# Side-chain changes in a nanobody against antibiotic biosynthesis monooxygenase

An arginine on a helix marks this site on the target, an antibiotic biosynthesis monooxygenase from Actinomycetes. All structures and binding effects described here are computed, not measured.

Target sequence: MNESSAYVQVATIVAKTGDEDAVGRLLSECVAPSRAEAGVLRYDLARSARDPRRFVVYEVYRDRAARDAHRDSEHVQRLIVGDVLKRAETVEIAPFVPVSELV

Starting nanobody (VHH) sequence: QVQLVESGGRLVQTGGSLRLSCAASGDTQSIDLIGWFRQAPGKEREFVAAIYWSSGNTYYADSVAGRFTISRDNAKNTVALQMNSLKPEDTAIYYCAALSVSAAGIYRLYWGQGTQVTVSS

Structure prediction before any mutation:
């Protein structure tokens, strides 16, 4: 795999108070179908140990086209666009480049 | 630093039509996704429709599919929601929401203040 072409992003979602568990379930439901996408190399969900409303998803794609395909997928449309976004107080998604070797 | 302003909400009769508009201003160079949500009194906010700005791909909630059409005007940074065959169940405050990317490449979620749509029986 050519690590110089990999597209890395980190999504941080802070749920509205009272929606924490719903956001957690929706994000969890999104993991398996995302990992099944051919161009998704890593898709890891974590919840903050200090703030139960805060979630992060570490996402690694083969390239930008793979990231774009993920964004257009049925599971992202249904679970993220159609549900998580309305339960979120904040959403931030930031791009990164690999520094260490991808395994 | 992105502001979203909805307009066009009003009282209409069952079976009528209405067009909502959402204008984005401020640091809007790269809207990625923009759409509509609605909230009826005493109910949870629900998704209505969204459009990806560059691809034009659209998504609709099942409850509005075939009746509502989302469209964009890239030159004006606006999005419209054409609502046909309106029902009393469509009565709600309609909110515009956008996922926009800054010059630094960071996406953030923005919400408008809402516009009231009332469908009389």
């Amino acid at each position: 795999m050519n690590e110089s072409s990999a597209y890395v992003q980190v999504a941080t979602i802070v749920a509205k108070t009272g929606d924490e568990d719903a956001v957690g379930r929706l994000l969890s439901e999104c993991v398996a179908p995302s990992r099944a996408e051919a161009g998704v190399l890593r898709y890891d969900l974590a919840r903050s140990a200090r703030d139960p409303r805060r979630f992060v998803v570490y996402e690694v794609y083969r390239d930008r086209a793979a990231r774009d395909a993920h964004r257009d997928s049925e599971h992202v449309q249904r679970l993220i666009v159609g549900d998580v976004l309305k339960r979120a107080e904040t959403v931030e998604i930031a791009p990164f480049v690999p520094v260490s070797e991808l395994v | 630093q992105v502001q979203l302003v909805e307009s066009g909400g009003r009282l209409v009769q069952t079976g009528g039509s209405l067009r909502l508009s959402c204008a984005a201003s401020g640091d809007t160079q790269s809207i990625d996704l923009i759409g509509w949500f609605r909230q009826a009194p005493g109910k949870e906010r629900e998704f209505v429709a969204a459009i990806y700005w560059s691809s034009g791909n659209t998504y609709y909630a099942d409850s509005v599919a075939g009746r509502f059409t989302i469209s964009r005007d890239n030159a004006k940074n606006t999005v419209a929601l054409q609502m046909n065959s309106l029902k009393p169940e469509d009565t709600a405050i309609y909110y515009c929401a956008a996922l926009s990317v800054s010059a630094a490449g960071i996406y953030r979620l923005y919400w408008g203040q809402g516009t009231q749509v009332t469908v009389s029986s």

Numbering is sequential along each chain and follows no antibody scheme. The arginine, target Arg71, forms a salt bridge with binder Asp32 in CDR1, and its backbone hydrogen-bonds to binder Tyr52 in CDR2. In CDR3, binder Tyr107 and Leu109 pair backbone to backbone with a target strand at Ile93 and Val91. The binder's framework also takes part: Phe47 rests on target Val81 and Gly82, while Phe37 and Trp111 lie against target Lys86.

Each mutant is built on the incumbent, the best design so far, and compared with it.

1. Ile34Val shortens a CDR1 residue that has no stable target contact. The computed reading is a probable gain in affinity, and Val34 is carried forward. Valine makes no stable contact either, but binder Ile106 now meets target Ala94, so the effect may be indirect.

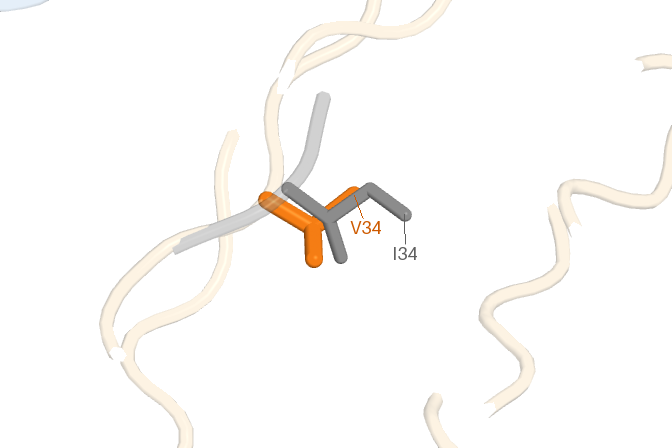
Ile34Val, with the old side chain gray and the new one orange; target residues, blue in close-ups, are too distant to appear here. Only one of the repeated predictions is pictured each time, with dashes for its possible hydrogen bonds; some don't hold up in repeat predictions, and the text doesn't count them.

2. Leu99Tyr replaces a CDR3 leucine that grazes target Val91. Relative to the incumbent, this is predicted to be a poorer binder, and Leu99 stays. The tyrosine reaches target Leu85, but other CDR3 residues lose the backbone bond to target Ile93, the salt bridge to Glu92 and packing on Val91. The larger ring may push the loop off the strand.

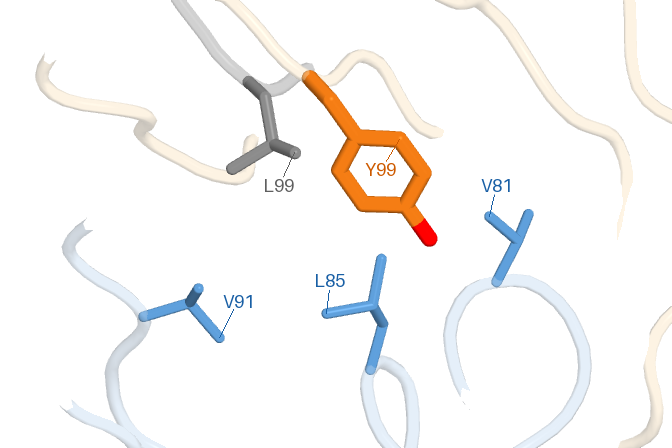
Leu99Tyr beside target Val81, Leu85 and Val91.

3. Leu109Ile alters the residue that lies against target Val91 and bonds to its backbone. The predicted verdict is impairment, so Leu109 stays. Isoleucine touches target Leu85 instead, and bonds to the target backbone at Val91, Ile93 and Arg71 disappear. Branching nearer the main chain may shift how the binder sits.

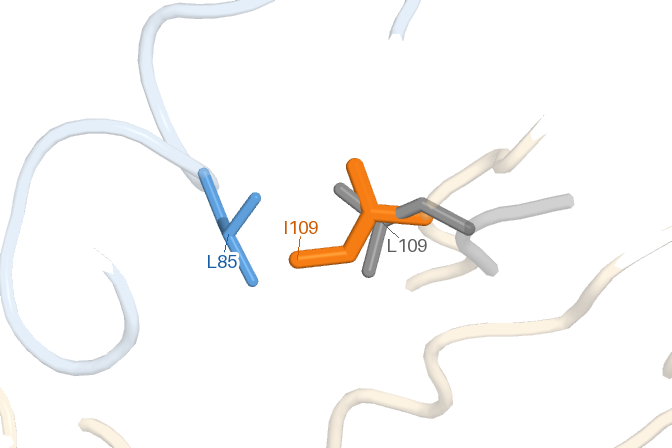
Leu109Ile near target Leu85, with the old binder laid onto the new pose.

4. Tyr59Ile, Leu99Ile and Leu109Tyr come together. Tyr59, in CDR2, touches target Gln77, Leu99 grazes target Val91, and Leu109 pairs with that valine. The model suggests that the set severely hinders recognition, and it is dropped. The binder cannot be placed reliably, so contacts offer no explanation and no single change can be blamed.

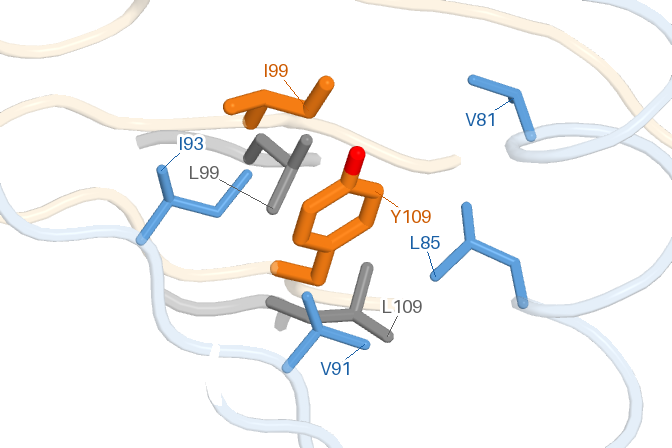
Leu109Tyr and Leu99Ile with target Val81, Leu85, Val91 and Ile93.

5. Leu33Phe enlarges a CDR1 side chain resting on target Val81. The computed reading is probably no real difference, and Leu33 stays. The ring keeps that contact and, along with binder Leu109, reaches target Leu85, while binder Ile106 leaves target Glu92. These shifts may offset one another.

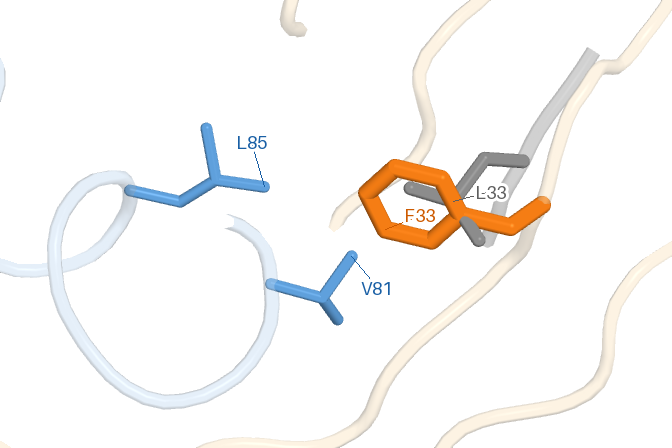
Leu33Phe beside target Val81 and Leu85.

6. Tyr52Gly removes a side chain that packs against and hydrogen-bonds to target Arg71 and Gln77. The mutant is predicted to be a far poorer binder than the incumbent and is dropped. Glycine holds no lasting contact, probably because it leaves the space against these helical residues empty.

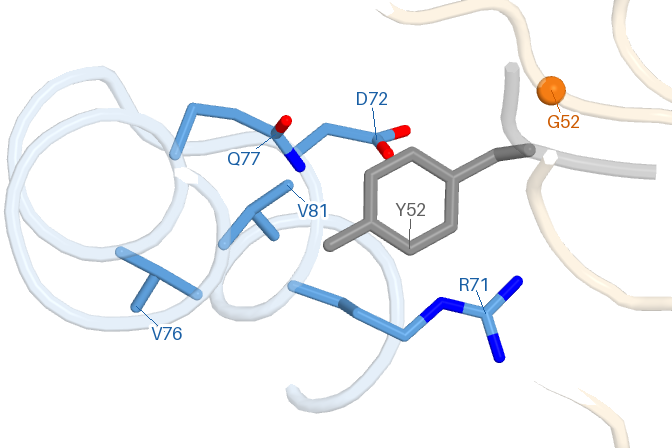
Tyr52Gly with target Arg71, Asp72, Val76, Gln77 and Val81.

7. Asp32Tyr replaces the acid that pairs with target Arg71. The modelled verdict is impairment, and Asp32 stays. Tyrosine still touches and hydrogen-bonds to the arginine, but lacks the complementary charge, a plausible cost. CDR3 also slips along the strand, with binder Gly105 now pairing with target Ile93 and binder Tyr107 with target Val91.

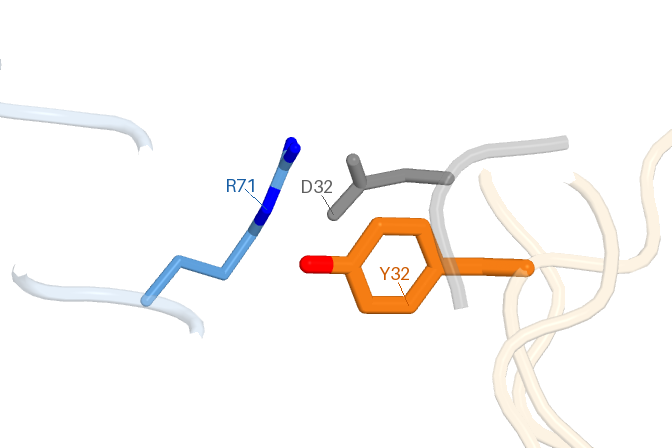
Asp32Tyr beside target Arg71.

8. Tyr107Gln alters the residue that rests on target Ile93 and bonds to its backbone. The model suggests enhanced recognition, and Gln107 joins the incumbent. Both interactions persist, while binder Ile106 leaves target Ala94. The ring appears unnecessary for backbone pairing, but the contacts do not explain the gain.

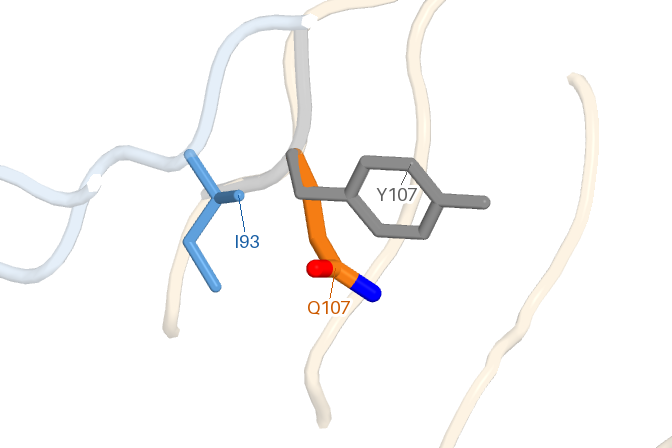
Tyr107Gln beside target Ile93.

9. Ala104Leu enlarges a CDR3 residue with no stable target contact. Computed affinity is probably no different, and Ala104 stays. Leucine also finds no partner, so its added hydrophobic surface seems to go unused.

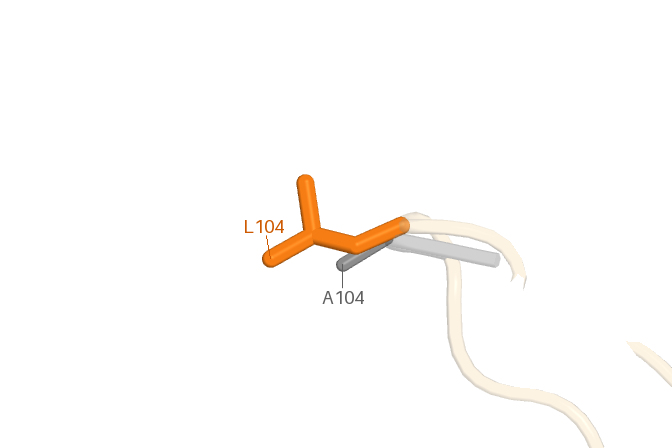
Ala104Leu, with no target residue near enough to draw.

10. Tyr52Phe, Ile106Phe and Gln107Phe are combined. Tyr52 contacts target Arg71 and Gln77, Ile106 touches target Glu92, and Gln107 pairs with target Ile93. The prediction is a poorer binder than the incumbent, and none is kept. Phe52 loses the bond to target Arg71 but reaches Val81, which binder Leu33 leaves. Phe106 adds target Ala94, and Phe107 keeps its pairing. Extra bulk along the strand may be unhelpful, though the cause is not isolated.

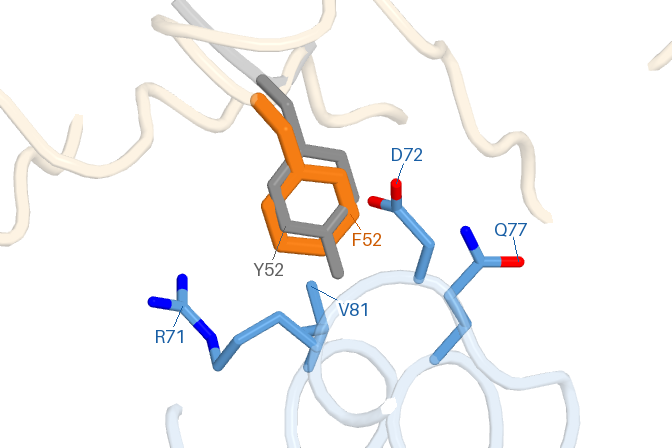
Tyr52Phe, one of the combined changes, with target Arg71, Asp72, Gln77 and Val81.

11. Val101Ala trims a CDR3 residue that holds no lasting target contact. The predicted verdict is essentially no change, and Val101 stays. Alanine is likewise unengaged, and binder Gln107 loses its packing on target Ile93 at no evident cost.

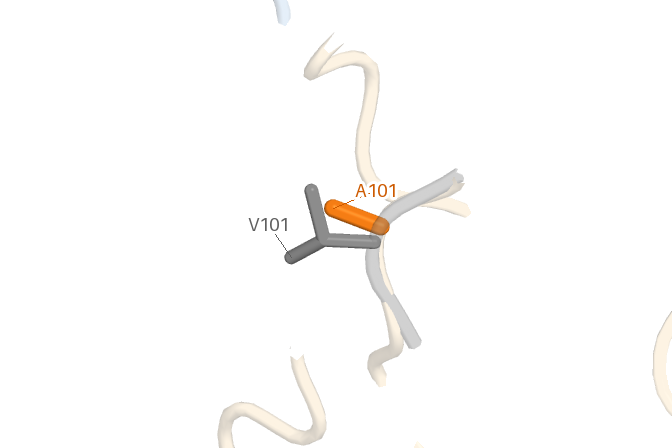
Val101Ala, with no target residue near enough to draw.

12. Tyr59Phe takes the hydroxyl off a ring lying against target Gln77 and Arg78. The model suggests that recognition is unaffected, and Tyr59 stays. Phenylalanine touches target Gln77 and Val81, implying that the ring matters more than its hydroxyl.

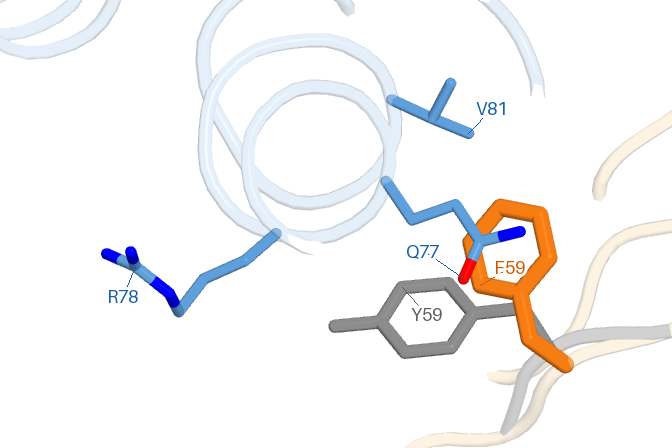
Tyr59Phe with target Gln77, Arg78 and Val81.

13. Tyr52Phe, now alone, alters the residue that bonds to the backbone of target Arg71 and touches Gln77. The computed reading is probably no real difference, and Tyr52 stays. The ring rests on target Arg71 and Val81, while binder Ser55 gains a hydrogen bond to target Asp72 that may replace the lost one. This change alone does not account for mutant 10.

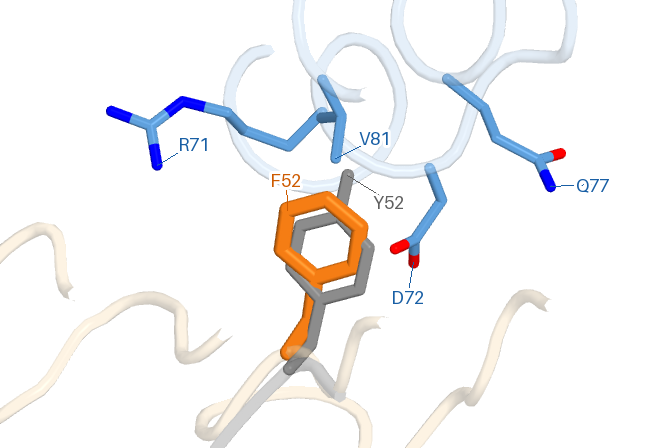
Tyr52Phe with target Arg71, Asp72, Gln77 and Val81.

14. Ile106Val shortens the side chain touching target Glu92. The mutant is predicted to bind about as well as the incumbent, which is retained. Valine makes the same contact, so the extra carbon seems dispensable.

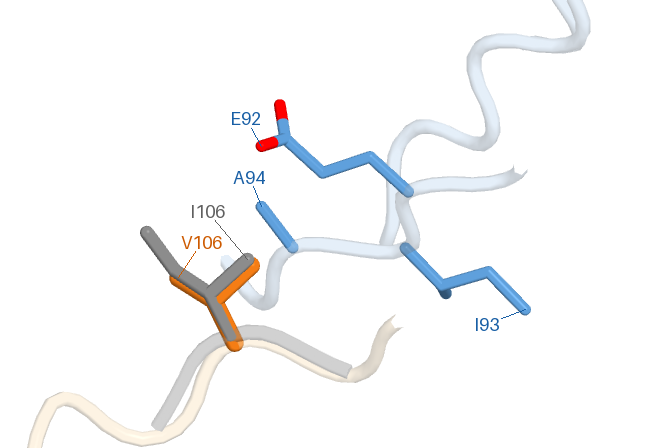
Ile106Val with target Glu92, Ile93 and Ala94.

15. Tyr52Arg, Leu99Met and Ile106Lys are combined. Tyr52 contacts target Arg71 and Gln77, Leu99 brushes target Val91, and Ile106 touches target Glu92. The predicted verdict is severe impairment, and the set is dropped. Arg52 and Lys106 form salt bridges with target Asp72 and Glu92 respectively, and Met99 meets target Leu85 and Val91. However, Arg52 sits near the positive target Arg71, and binder Arg108 loses its bridge to Glu92. Repulsion and competition for that acid may both contribute.

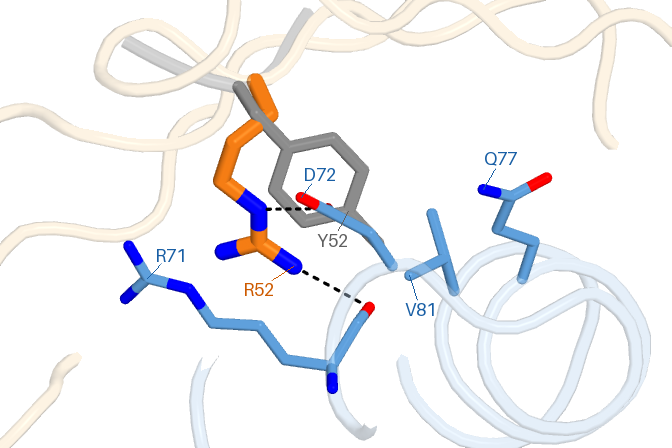
Tyr52Arg with target Arg71, Asp72, Gln77 and Val81.

16. Asp32Glu lengthens the acid paired with target Arg71. The model suggests no real effect on recognition, and Asp32 stays. Glutamate keeps the salt bridge and adds packing on the arginine, so charge seems to matter more than length.

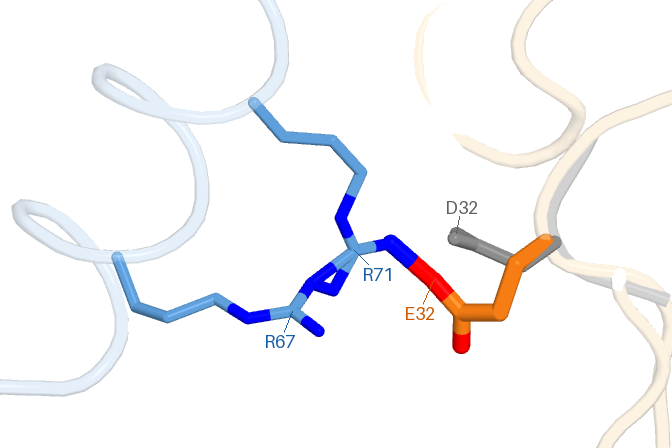
Asp32Glu with target Arg67 and Arg71.

17. Ala50Met, Leu99Ile and Ile106Leu come together. Ala50, in CDR2, skims target Val81, Leu99 skims target Val91, and Ile106 touches target Glu92. The computed reading is a probable loss in affinity, and none is kept. Met50 settles on target Val81 as binder Leu33 leaves it, Ile99 has no stable contact, and Leu106 moves to target Ala94. The set may trade away better-fitting contacts, but no one change is isolated.

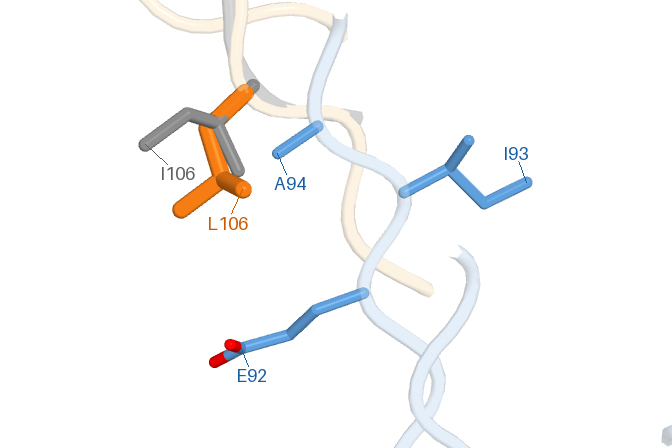
Ile106Leu with target Glu92, Ile93 and Ala94.

18. Asp32Glu, Ala103Ser and Gln107Ile are combined. Asp32 bridges to target Arg71, Ala103 in CDR3 has no stable contact, and Gln107 pairs with target Ile93. The prediction is a better binder than the incumbent, and all three are carried forward. Glu32 bridges to target Arg67 as well as Arg71, Ser103 remains unengaged, and Ile107 keeps the bond and packing at target Ile93. Wider charge pairing and isoleucine's preference for strands may help, although Asp32Glu alone is neutral and the credit belongs to the set.

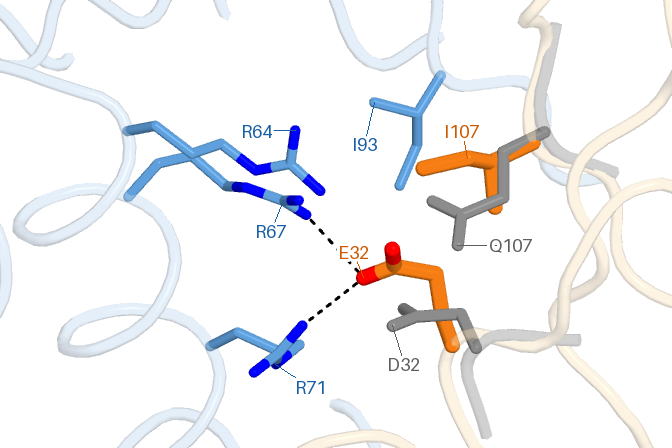
Gln107Ile and Asp32Glu with target Arg64, Arg67, Arg71 and Ile93.

19. Tyr59Asp puts a short acid in place of the ring lying against target Gln77 and Arg78. The modelled verdict is severe impairment, and Tyr59 stays. No dependable arrangement of the complex emerges. Since phenylalanine is tolerated here, losing the ring is a plausible cause.

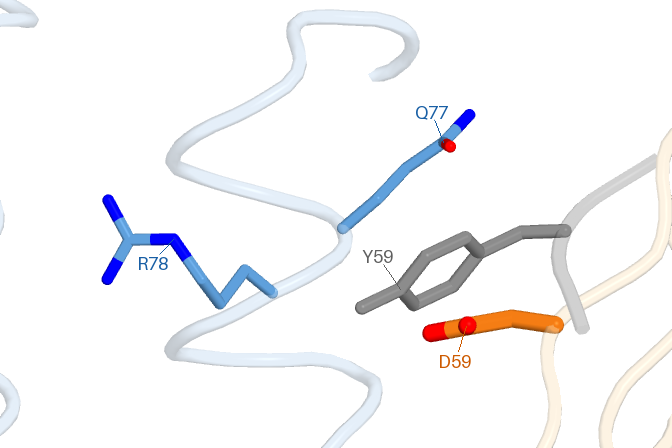
Tyr59Asp with target Gln77 and Arg78.

The best design overall is mutant 18, which differs from the start by Asp32Glu, Ile34Val, Ala103Ser and Tyr107Ile. It is predicted to bind far better than the starting nanobody, and its interface is modelled with confidence.

Final sequence: QVQLVESGGRLVQTGGSLRLSCAASGDTQSIELVGWFRQAPGKEREFVAAIYWSSGNTYYADSVAGRFTISRDNAKNTVALQMNSLKPEDTAIYYCAALSVSSAGIIRLYWGQGTQVTVSS

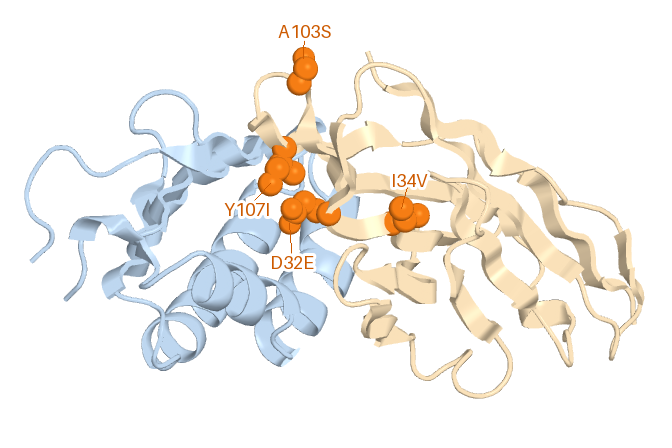
The final complex, with the target pale blue, the binder pale orange and the side chains that differ from the start as orange spheres.

Against the target's helices, the predictions favor an acid at binder position 32, facing target Arg71 and Arg67, and aromatic rings at binder positions 52 and 59, where tyrosine or phenylalanine serves. Hydrophobic binder residues at 33 and 47 cover target Val81. The framework contacts with target Lys86 persist but are untested.

Along the target's strand, the predictions favor keeping CDR3 in register, with binder positions 107 and 109 paired to target Ile93 and Val91, and binder Arg108 bridged to target Glu92. The preferred binders carry leucine at 99 and 109, glutamine or isoleucine at 107, isoleucine or valine at 106 and, away from the contacts, valine at 34. The predictions argue against removing either CDR2 ring, losing the charge at 32 or putting a bulky ring at 99. Less certainly, they also disfavor adding positive charge beside target Arg71 or in competition with binder Arg108.